Interviewer: What surface of the target does this binder cover?

Designer: It covers a patch of strands, a neighboring helix and a long loop on the endoribonuclease YbeY from Bacillota. All structures and binding effects here are computed estimates that only experiments could confirm.

Interviewer: The target sequence is: MKIFIQNQQDKVDIDQHISKIIEESIVNTIKVFLEEENFEISVLIVDNSFIKELNRNYRNVNKETDVLSFPIFEFKNGKLLEDIVIMEDEIPLGDIVISIEKAAQQAKEFGHSLEREIAYLTVHSVLHLLGFDHIEEDDRKVMREYEEQILQSMGLTR

The starting minibinder, 63 residues long, is: MRDRYEVKPRFSARFGNRLMIYRRSGGRYVPVMQIPPDATEEEIEAFIEAAEAFFEALERRRR

A model of the two together, with the target as the first chain:
Amino acid sequence: MKIFIQNQQDKVDIDQHISKIIEESIVNTIKVFLEEENFEISVLIVDNSFIKELNRNYRNVNKETDVLSFPIFEFKNGKLLEDIVIMEDEIPLGDIVISIEKAAQQAKEFGHSLEREIAYLTVHSVLHLLGFDHIEEDDRKVMREYEEQILQSMGLTR
Amino acid sequence: MRDRYEVKPRFSARFGNRLMIYRRSGGRYVPVMQIPPDATEEEIEAFIEAAEAFFEALERRRR
């Protein structure tokens, strides 16, 4: 599994512990659904201004958000809908953009650590790359159950 | 050939704005490659031709 993490903001100090949490969140989510370890995910850590512009440009929504997910392959509920035919060593699953500013605000608002909020947002985003959604209440319950299970396995429950 | 392909903007965390070329296969669009966002129409057609040659070669080997 290959994980790229890039920090493109200076509003919130980020240390190596935050990067480790992101990596563990990705690995622990992927291994629930996929057995192969030749996948690639890229993460960009940004501020509210940057993610607002992305949301506007790619989703036609002119407001900030906590995360954006950009899948490459089509999945449904953790299962790939078609055969992957590639010649590269790693299969790119997609891209995750996290607003660390929004994460910090939400951690304060919800009364838990920034580390737990980052883990939650990362798990949530990987599930979206794997074709989970939360449009219907039953789908939201399924997604929430996976999120809780994965966070618990990392010792980050509340 | 071109009717089988679709080109859409996409964001890459590593590279920024890109174009993604998709190919219709089995009733779905399958991602093929990401290309520069300022690719000309002529460049896009060249990428599509190369992609189709690749997939046709793969299909011949499966026969």

Would I regret ordering the binder with Phe11 to Ile, Arg14 to Lys and Arg28 to Phe?

Designer: Probably; predicted binding gets far worse. Phe11, on the first strand, normally nestles among the target's Leu44, Phe50, Leu54, Tyr58, Phe70 and Val97. In the binder's loops, Arg14 rests on target Phe4 and Ser42, and Arg28 pairs with target Glu74. The variant has no reliable bound structure, so I can't apportion blame.

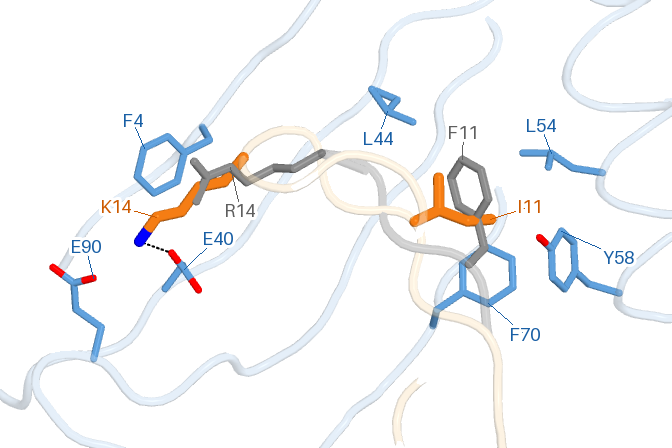
Phe11 to Ile and Arg14 to Lys, with old side chains gray, new ones orange and target residues, including Phe4, Leu44 and Phe70, blue. Only one of the repeated predictions is pictured each time, with dashes for its possible hydrogen bonds; the discussion ignores those that don't recur across predictions.

Interviewer: What are Asn17 to Asp and Phe54 to Tyr likely to do to binding?

Designer: Enhance it, by prediction, so both carry forward. Position 17, on the second strand, still hydrogen-bonds to target Tyr58, and position 54, on the helix, still lies against target Met87. These unchanged contacts don't explain the gain.

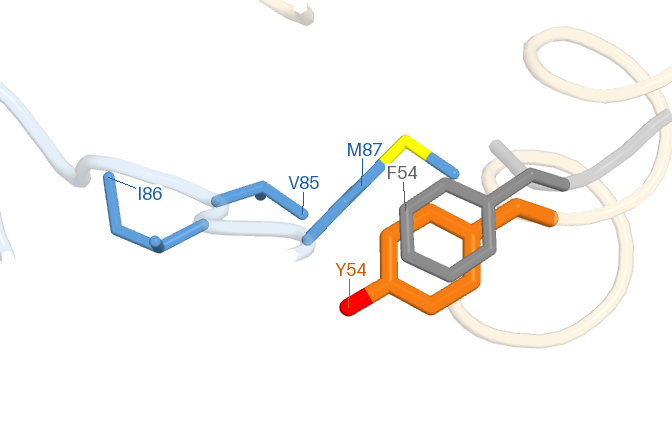
Phe54 to Tyr beside target Val85, Ile86 and Met87.

Interviewer: Is Ser25 to Val an improvement over the best design so far?

Designer: Yes, a predicted improvement, and it stays. Neither side chain makes lasting contact with the target from this loop, so the reason is unclear.

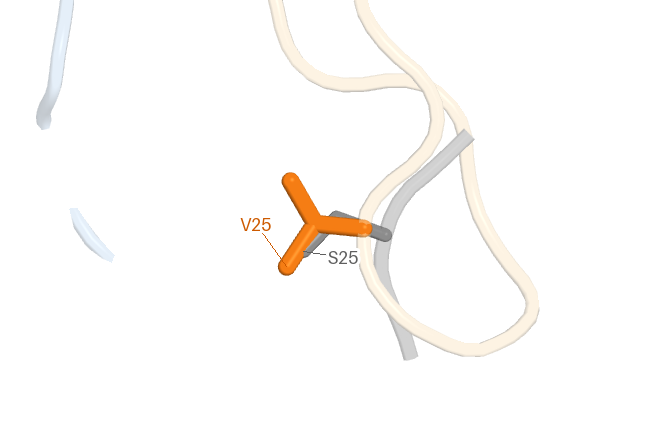
Ser25 to Val, with no target residue near enough to show.

Interviewer: Would I regret ordering Ala50 to Glu, Phe55 to Ile and Glu59 to Met?

Designer: No, computed binding improves, and all three helix mutations are kept. Glu50 lies against target Met87, which alanine only grazes. Ile55 has less contact with target Val85 than phenylalanine does, and position 59 stays off the interface. Binder Arg62 also gains a hydrogen bond to the backbone of target Ile84. No single mutation can take the credit.

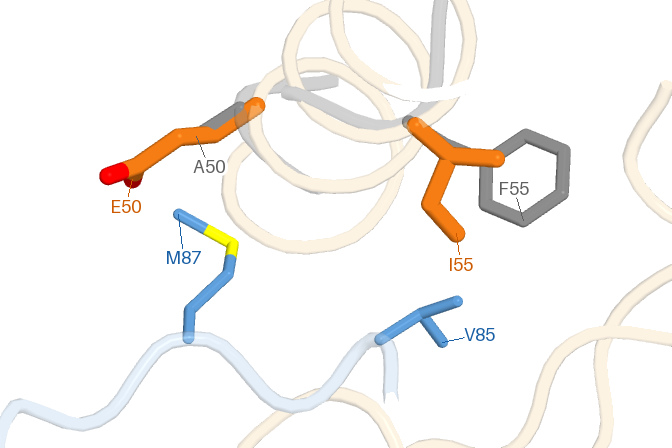
Ala50 to Glu and Phe55 to Ile near target Val85 and Met87.

Interviewer: What are Arg10 to Glu, Arg14 to Ala and Val30 to Gly likely to do?

Designer: Greatly diminish predicted binding, with no dependable pose. Arg10, on the first strand, normally forms a salt bridge with target Asp95, so glutamate might be repelled. The mutations also remove the side chain of Arg14, now paired with target Glu40, and that of Val30, which touches target Glu82. Any of these could matter.

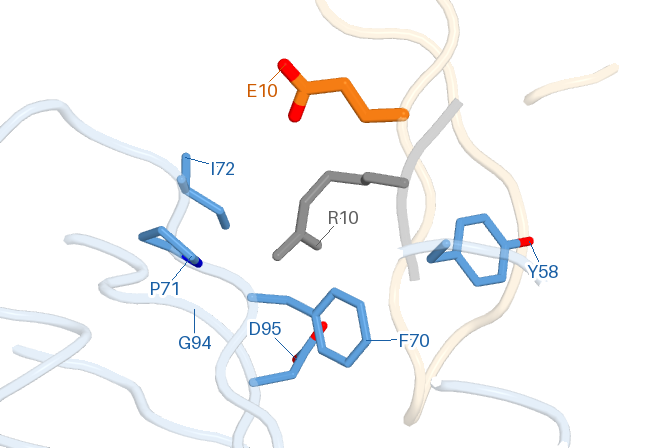
Arg10 to Glu near target Tyr58, Phe70, Ile72 and Asp95.

Interviewer: Does Phe11 to Gln, with Arg14 to His and Tyr54 to Val, improve on the best design so far?

Designer: No, it's a large predicted step backward. Without a trustworthy pose I can only infer why. Polar glutamine seems ill suited to Phe11's hydrophobic pocket, while the shorter histidine and valine may fall short of target Glu40 and Met87, respectively.

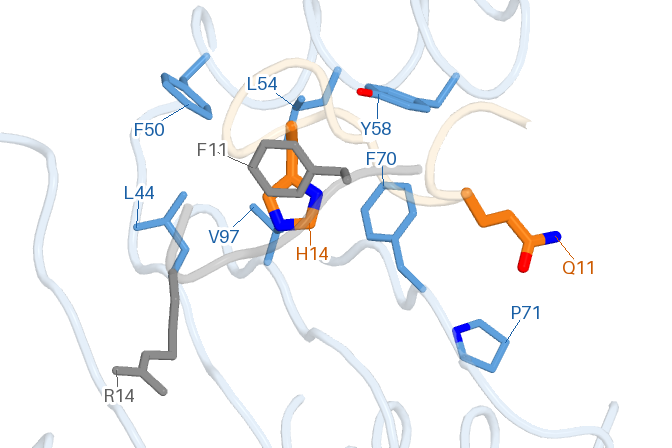
Arg14 to His and Phe11 to Gln, laid onto the earlier design's pose, with target Leu44, Leu54, Tyr58 and Phe70.

Interviewer: Is Arg10 to Lys with Leu58 to Phe an order I'd regret?

Designer: Probably; modelled binding gets worse. Lysine keeps the salt bridge to target Asp95 and contact with Ile72, but the hydrogen bonds to target Tyr58 and Phe70 disappear. On the binder's helix, position 58 still meets target Val85, while Arg62 loses its hydrogen bond. Charge alone may be insufficient at position 10, though either mutation could be responsible.

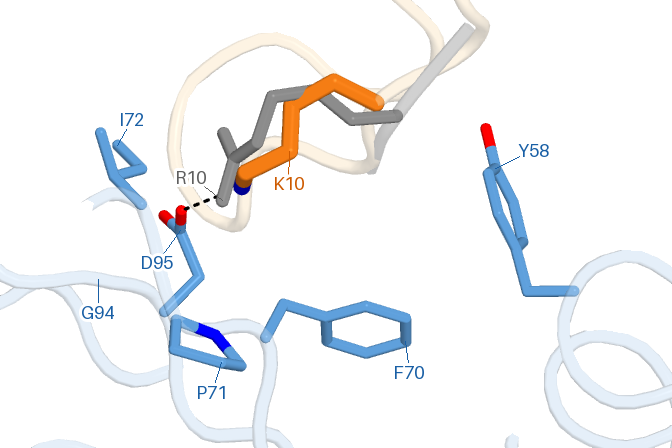
Arg10 to Lys near target Phe70, Ile72 and Asp95.

Interviewer: What should I expect from Arg10 to Leu and Val32 to Met?

Designer: Weaker predicted binding. Leucine only brushes target Tyr58 and Ile72, making none of arginine's polar contacts. Met32, on the third strand, keeps the backbone pairing with target Met87 and adds contact with Val85. Binder Met20 and Arg62 lose their holds on target Ile72 and Ile84. The losses plausibly outweigh the added packing.

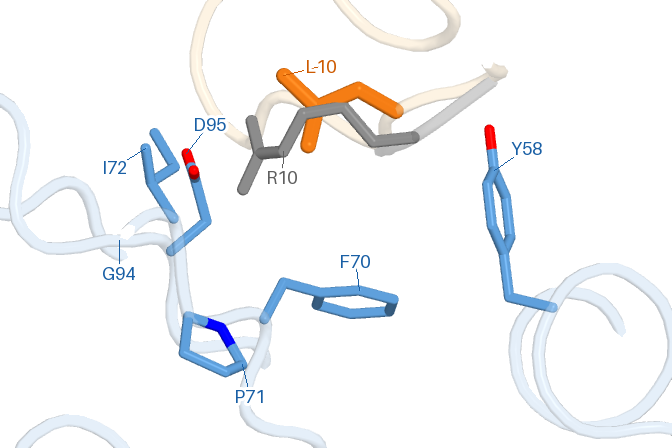
Arg10 to Leu near target Tyr58, Ile72 and Asp95.

Interviewer: Is Arg10 to Tyr an improvement?

Designer: No, it's predicted to be on par, so arginine stays. Tyr10 retains the hydrogen bonds to target Tyr58 and the Phe70 backbone, still touches Ile72, and replaces the Asp95 salt bridge with hydrogen bonds. This suggests that reach and hydrogen bonding can stand in for positive charge.

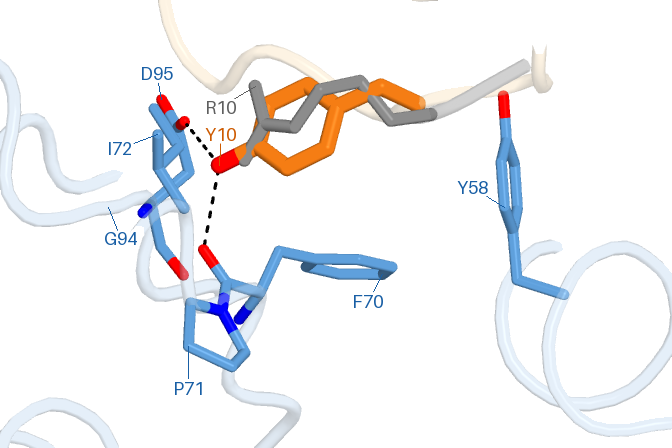
Arg10 to Tyr near target Tyr58, Phe70 and Asp95.

Interviewer: Would I regret ordering Ala13 to Phe?

Designer: Probably; computed binding gets much worse. This loop alanine sits against target Ser42, Val43, Leu44 and Asp95. Phenylalanine reaches target Gln6 but loses the backbone hydrogen bond to Asp95. Binder Phe11 also loses target Leu44 and Val97, and Arg10 its bond to target Tyr58, as though the ring pries this segment away.

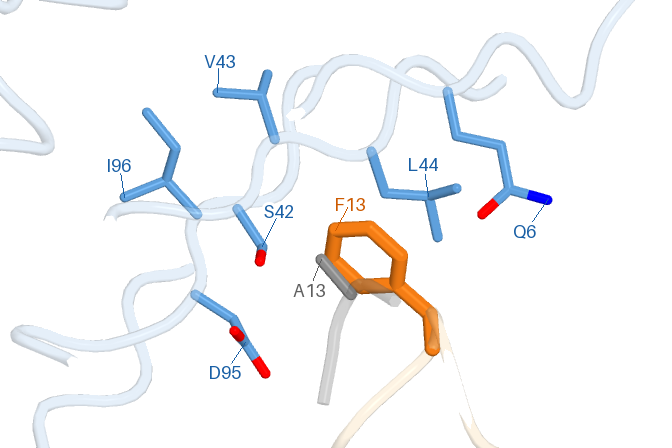
Ala13 to Phe near target Gln6, Ser42, Leu44 and Asp95.

Interviewer: What's Gly26 to Asn likely to do to binding?

Designer: Likely nothing, by prediction, so glycine remains. This loop position goes from no lasting contact to grazing target Asp83, apparently too little to matter.

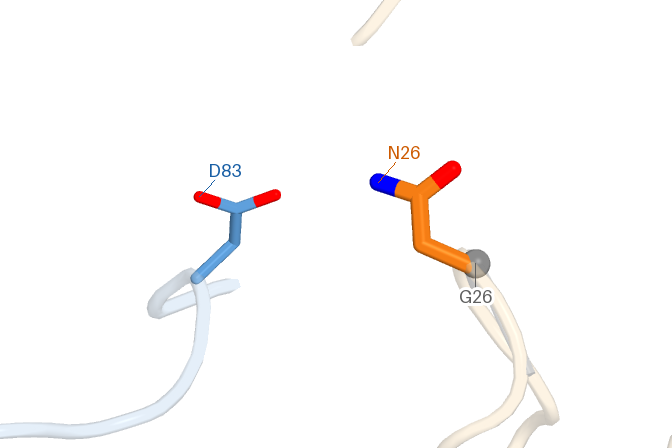
Gly26 to Asn near target Asp83.

Interviewer: Is Ala13 to Thr an improvement over the best design so far?

Designer: No, it's a predicted step backward. Threonine keeps the backbone bond and adds hydrogen bonds to target Ser42 and Asp95, yet binder Phe11 loses contact with target Leu44. Even a small branched side chain may crowd this spot enough to outweigh new bonds.

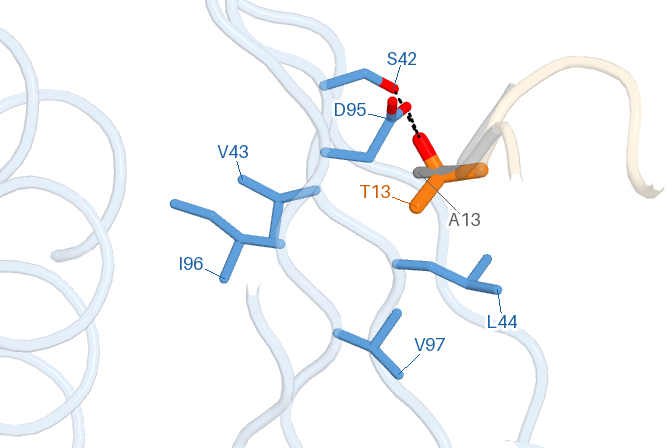
Ala13 to Thr near target Ser42, Leu44 and Asp95.

Interviewer: Would I regret changing Ile55 to Phe, the original residue?

Designer: Not really; predicted binding is about the same, and isoleucine stays. Both only skim target Val85. That suggests the earlier helix gain owes more to Glu50, Met59 or both.

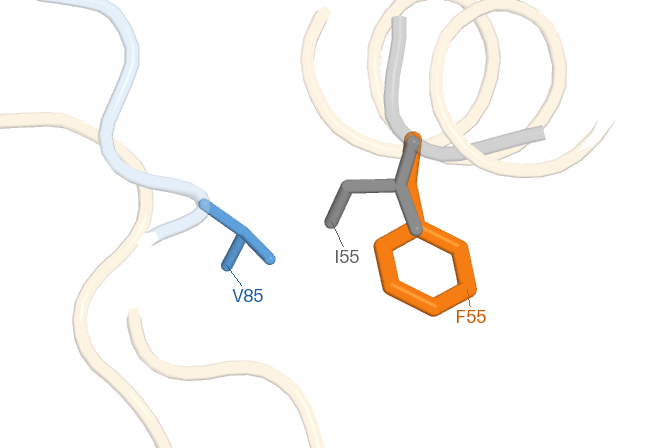
Ile55 to Phe beside target Val85.

Interviewer: What's Phe15 to Tyr likely to do?

Designer: Essentially nothing to computed binding, so it isn't kept. Neither ring engages the target steadily from the second strand, leaving the added hydroxyl without an evident partner there.

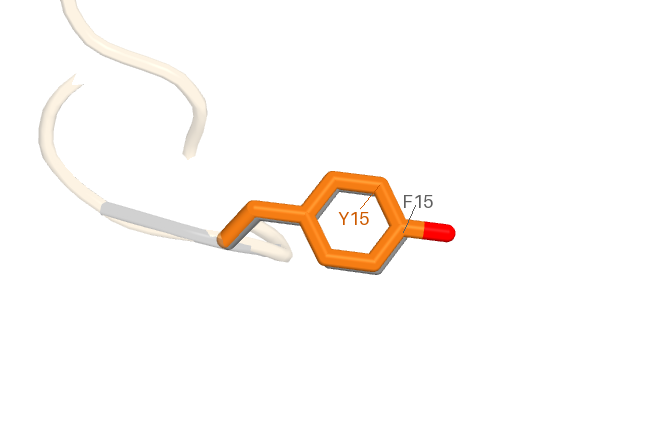
Phe15 to Tyr, with no target residue close enough to show.

Interviewer: Is Val30 to Pro an improvement?

Designer: Yes, a predicted improvement, and it carries forward. Proline keeps the contact with target Glu82 and adds Val85. Nearby, binder Val25 now meets target Asp83, and Arg28 settles against target Leu81 and Glu82. Proline restricts the backbone, which may hold this loop in a shape matching the target's.

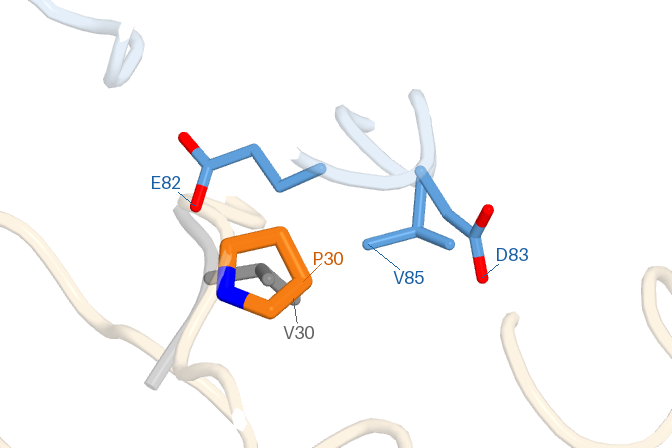
Val30 to Pro near target Glu82, Asp83 and Val85.

Interviewer: Would I regret ordering Ala13 to Val, Arg14 to Tyr and Arg28 to Leu?

Designer: Probably; modelled binding is far worse. Position 13 loses its backbone bond to target Asp95, and the arginines' salt bridges to target Glu40 and Glu74 vanish. Binder Arg10 and Phe11 lose the same contacts as with Phe13. Crowding and lost charge pairing may both contribute.

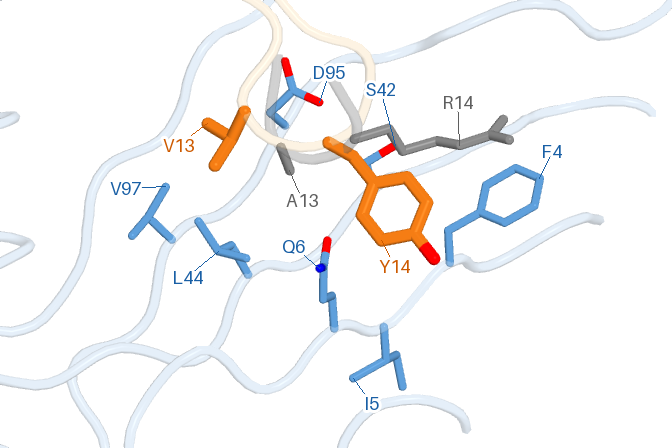
Ala13 to Val and Arg14 to Tyr near target Phe4, Ser42, Leu44 and Asp95.

Interviewer: What are Ala13 to Tyr and Val32 to Tyr likely to do?

Designer: Sharply diminish predicted binding, leaving no credible pose. That fits limited room at position 13, although Tyr32 might also disturb the backbone pairing with target Met87.

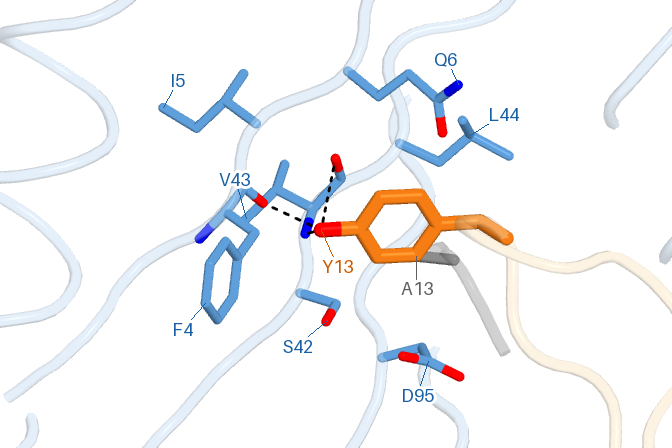
Ala13 to Tyr near target Ser42, Val43, Leu44 and Asp95.

Interviewer: Does Val25 to Ala with Arg62 to Val improve on the best design so far?

Designer: No, it's a large predicted step backward. Ala25 no longer reaches target Asp83, and valine's side chain cannot make Arg62's hydrogen bond to target Ile84. Binder Pro31 also loses target Ile86. The grip on the target's long loop seems to loosen, through either mutation or both.

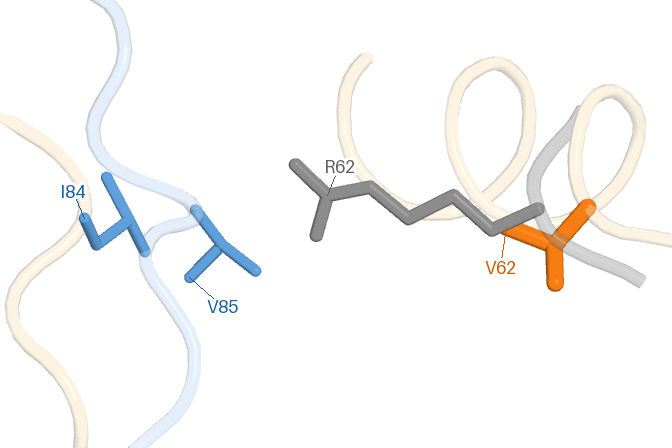
Arg62 to Val near target Ile84 and Val85.

Interviewer: Which design is best overall?

Designer: The one carrying Asp17, Val25, Pro30, Glu50, Tyr54, Ile55 and Met59. It is predicted to bind far better than the start, with a confidently modelled interface.

Its sequence is: MRDRYEVKPRFSARFGDRLMIYRRVGGRYPPVMQIPPDATEEEIEAFIEEAEAYIEALMRRRR

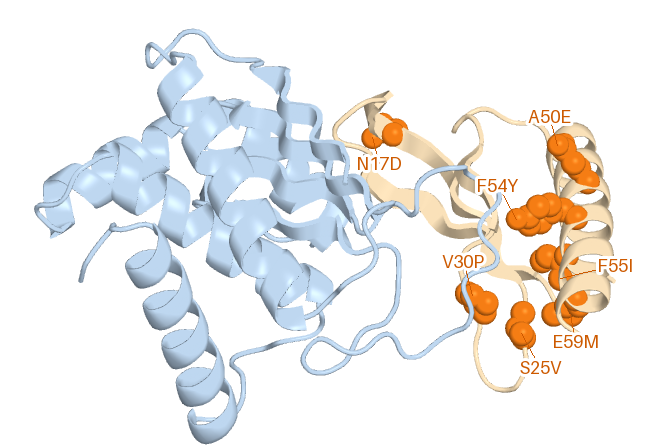
The whole final complex, with the target pale blue, the binder pale orange and side chains that differ from the start as orange spheres.

Interviewer: So what does this target want from a binder?

Designer: The predictions favor a long hydrogen-bonding side chain at binder position 10, arginine or tyrosine, reaching target Asp95 and the Phe70 backbone. They favor alanine at 13, where every design with something larger fares worse. Phe11 in the hydrophobic pocket, and Arg14 and Arg28 opposite target glutamates, look worth keeping, though that evidence comes from combined mutations.

Along the target's long loop, they favor proline at binder position 30 and valine at 25. The best design also pairs Val32's backbone with target Met87, sets Glu50 and Tyr54 against that methionine, and bonds Arg62 to target Ile84. Positions 15, 26 and 55 tolerate the swaps tried. The predictions argue against adding bulk at 13, giving up the hydrogen bonds at 10, or stripping away the ring at 11 and the interface arginines.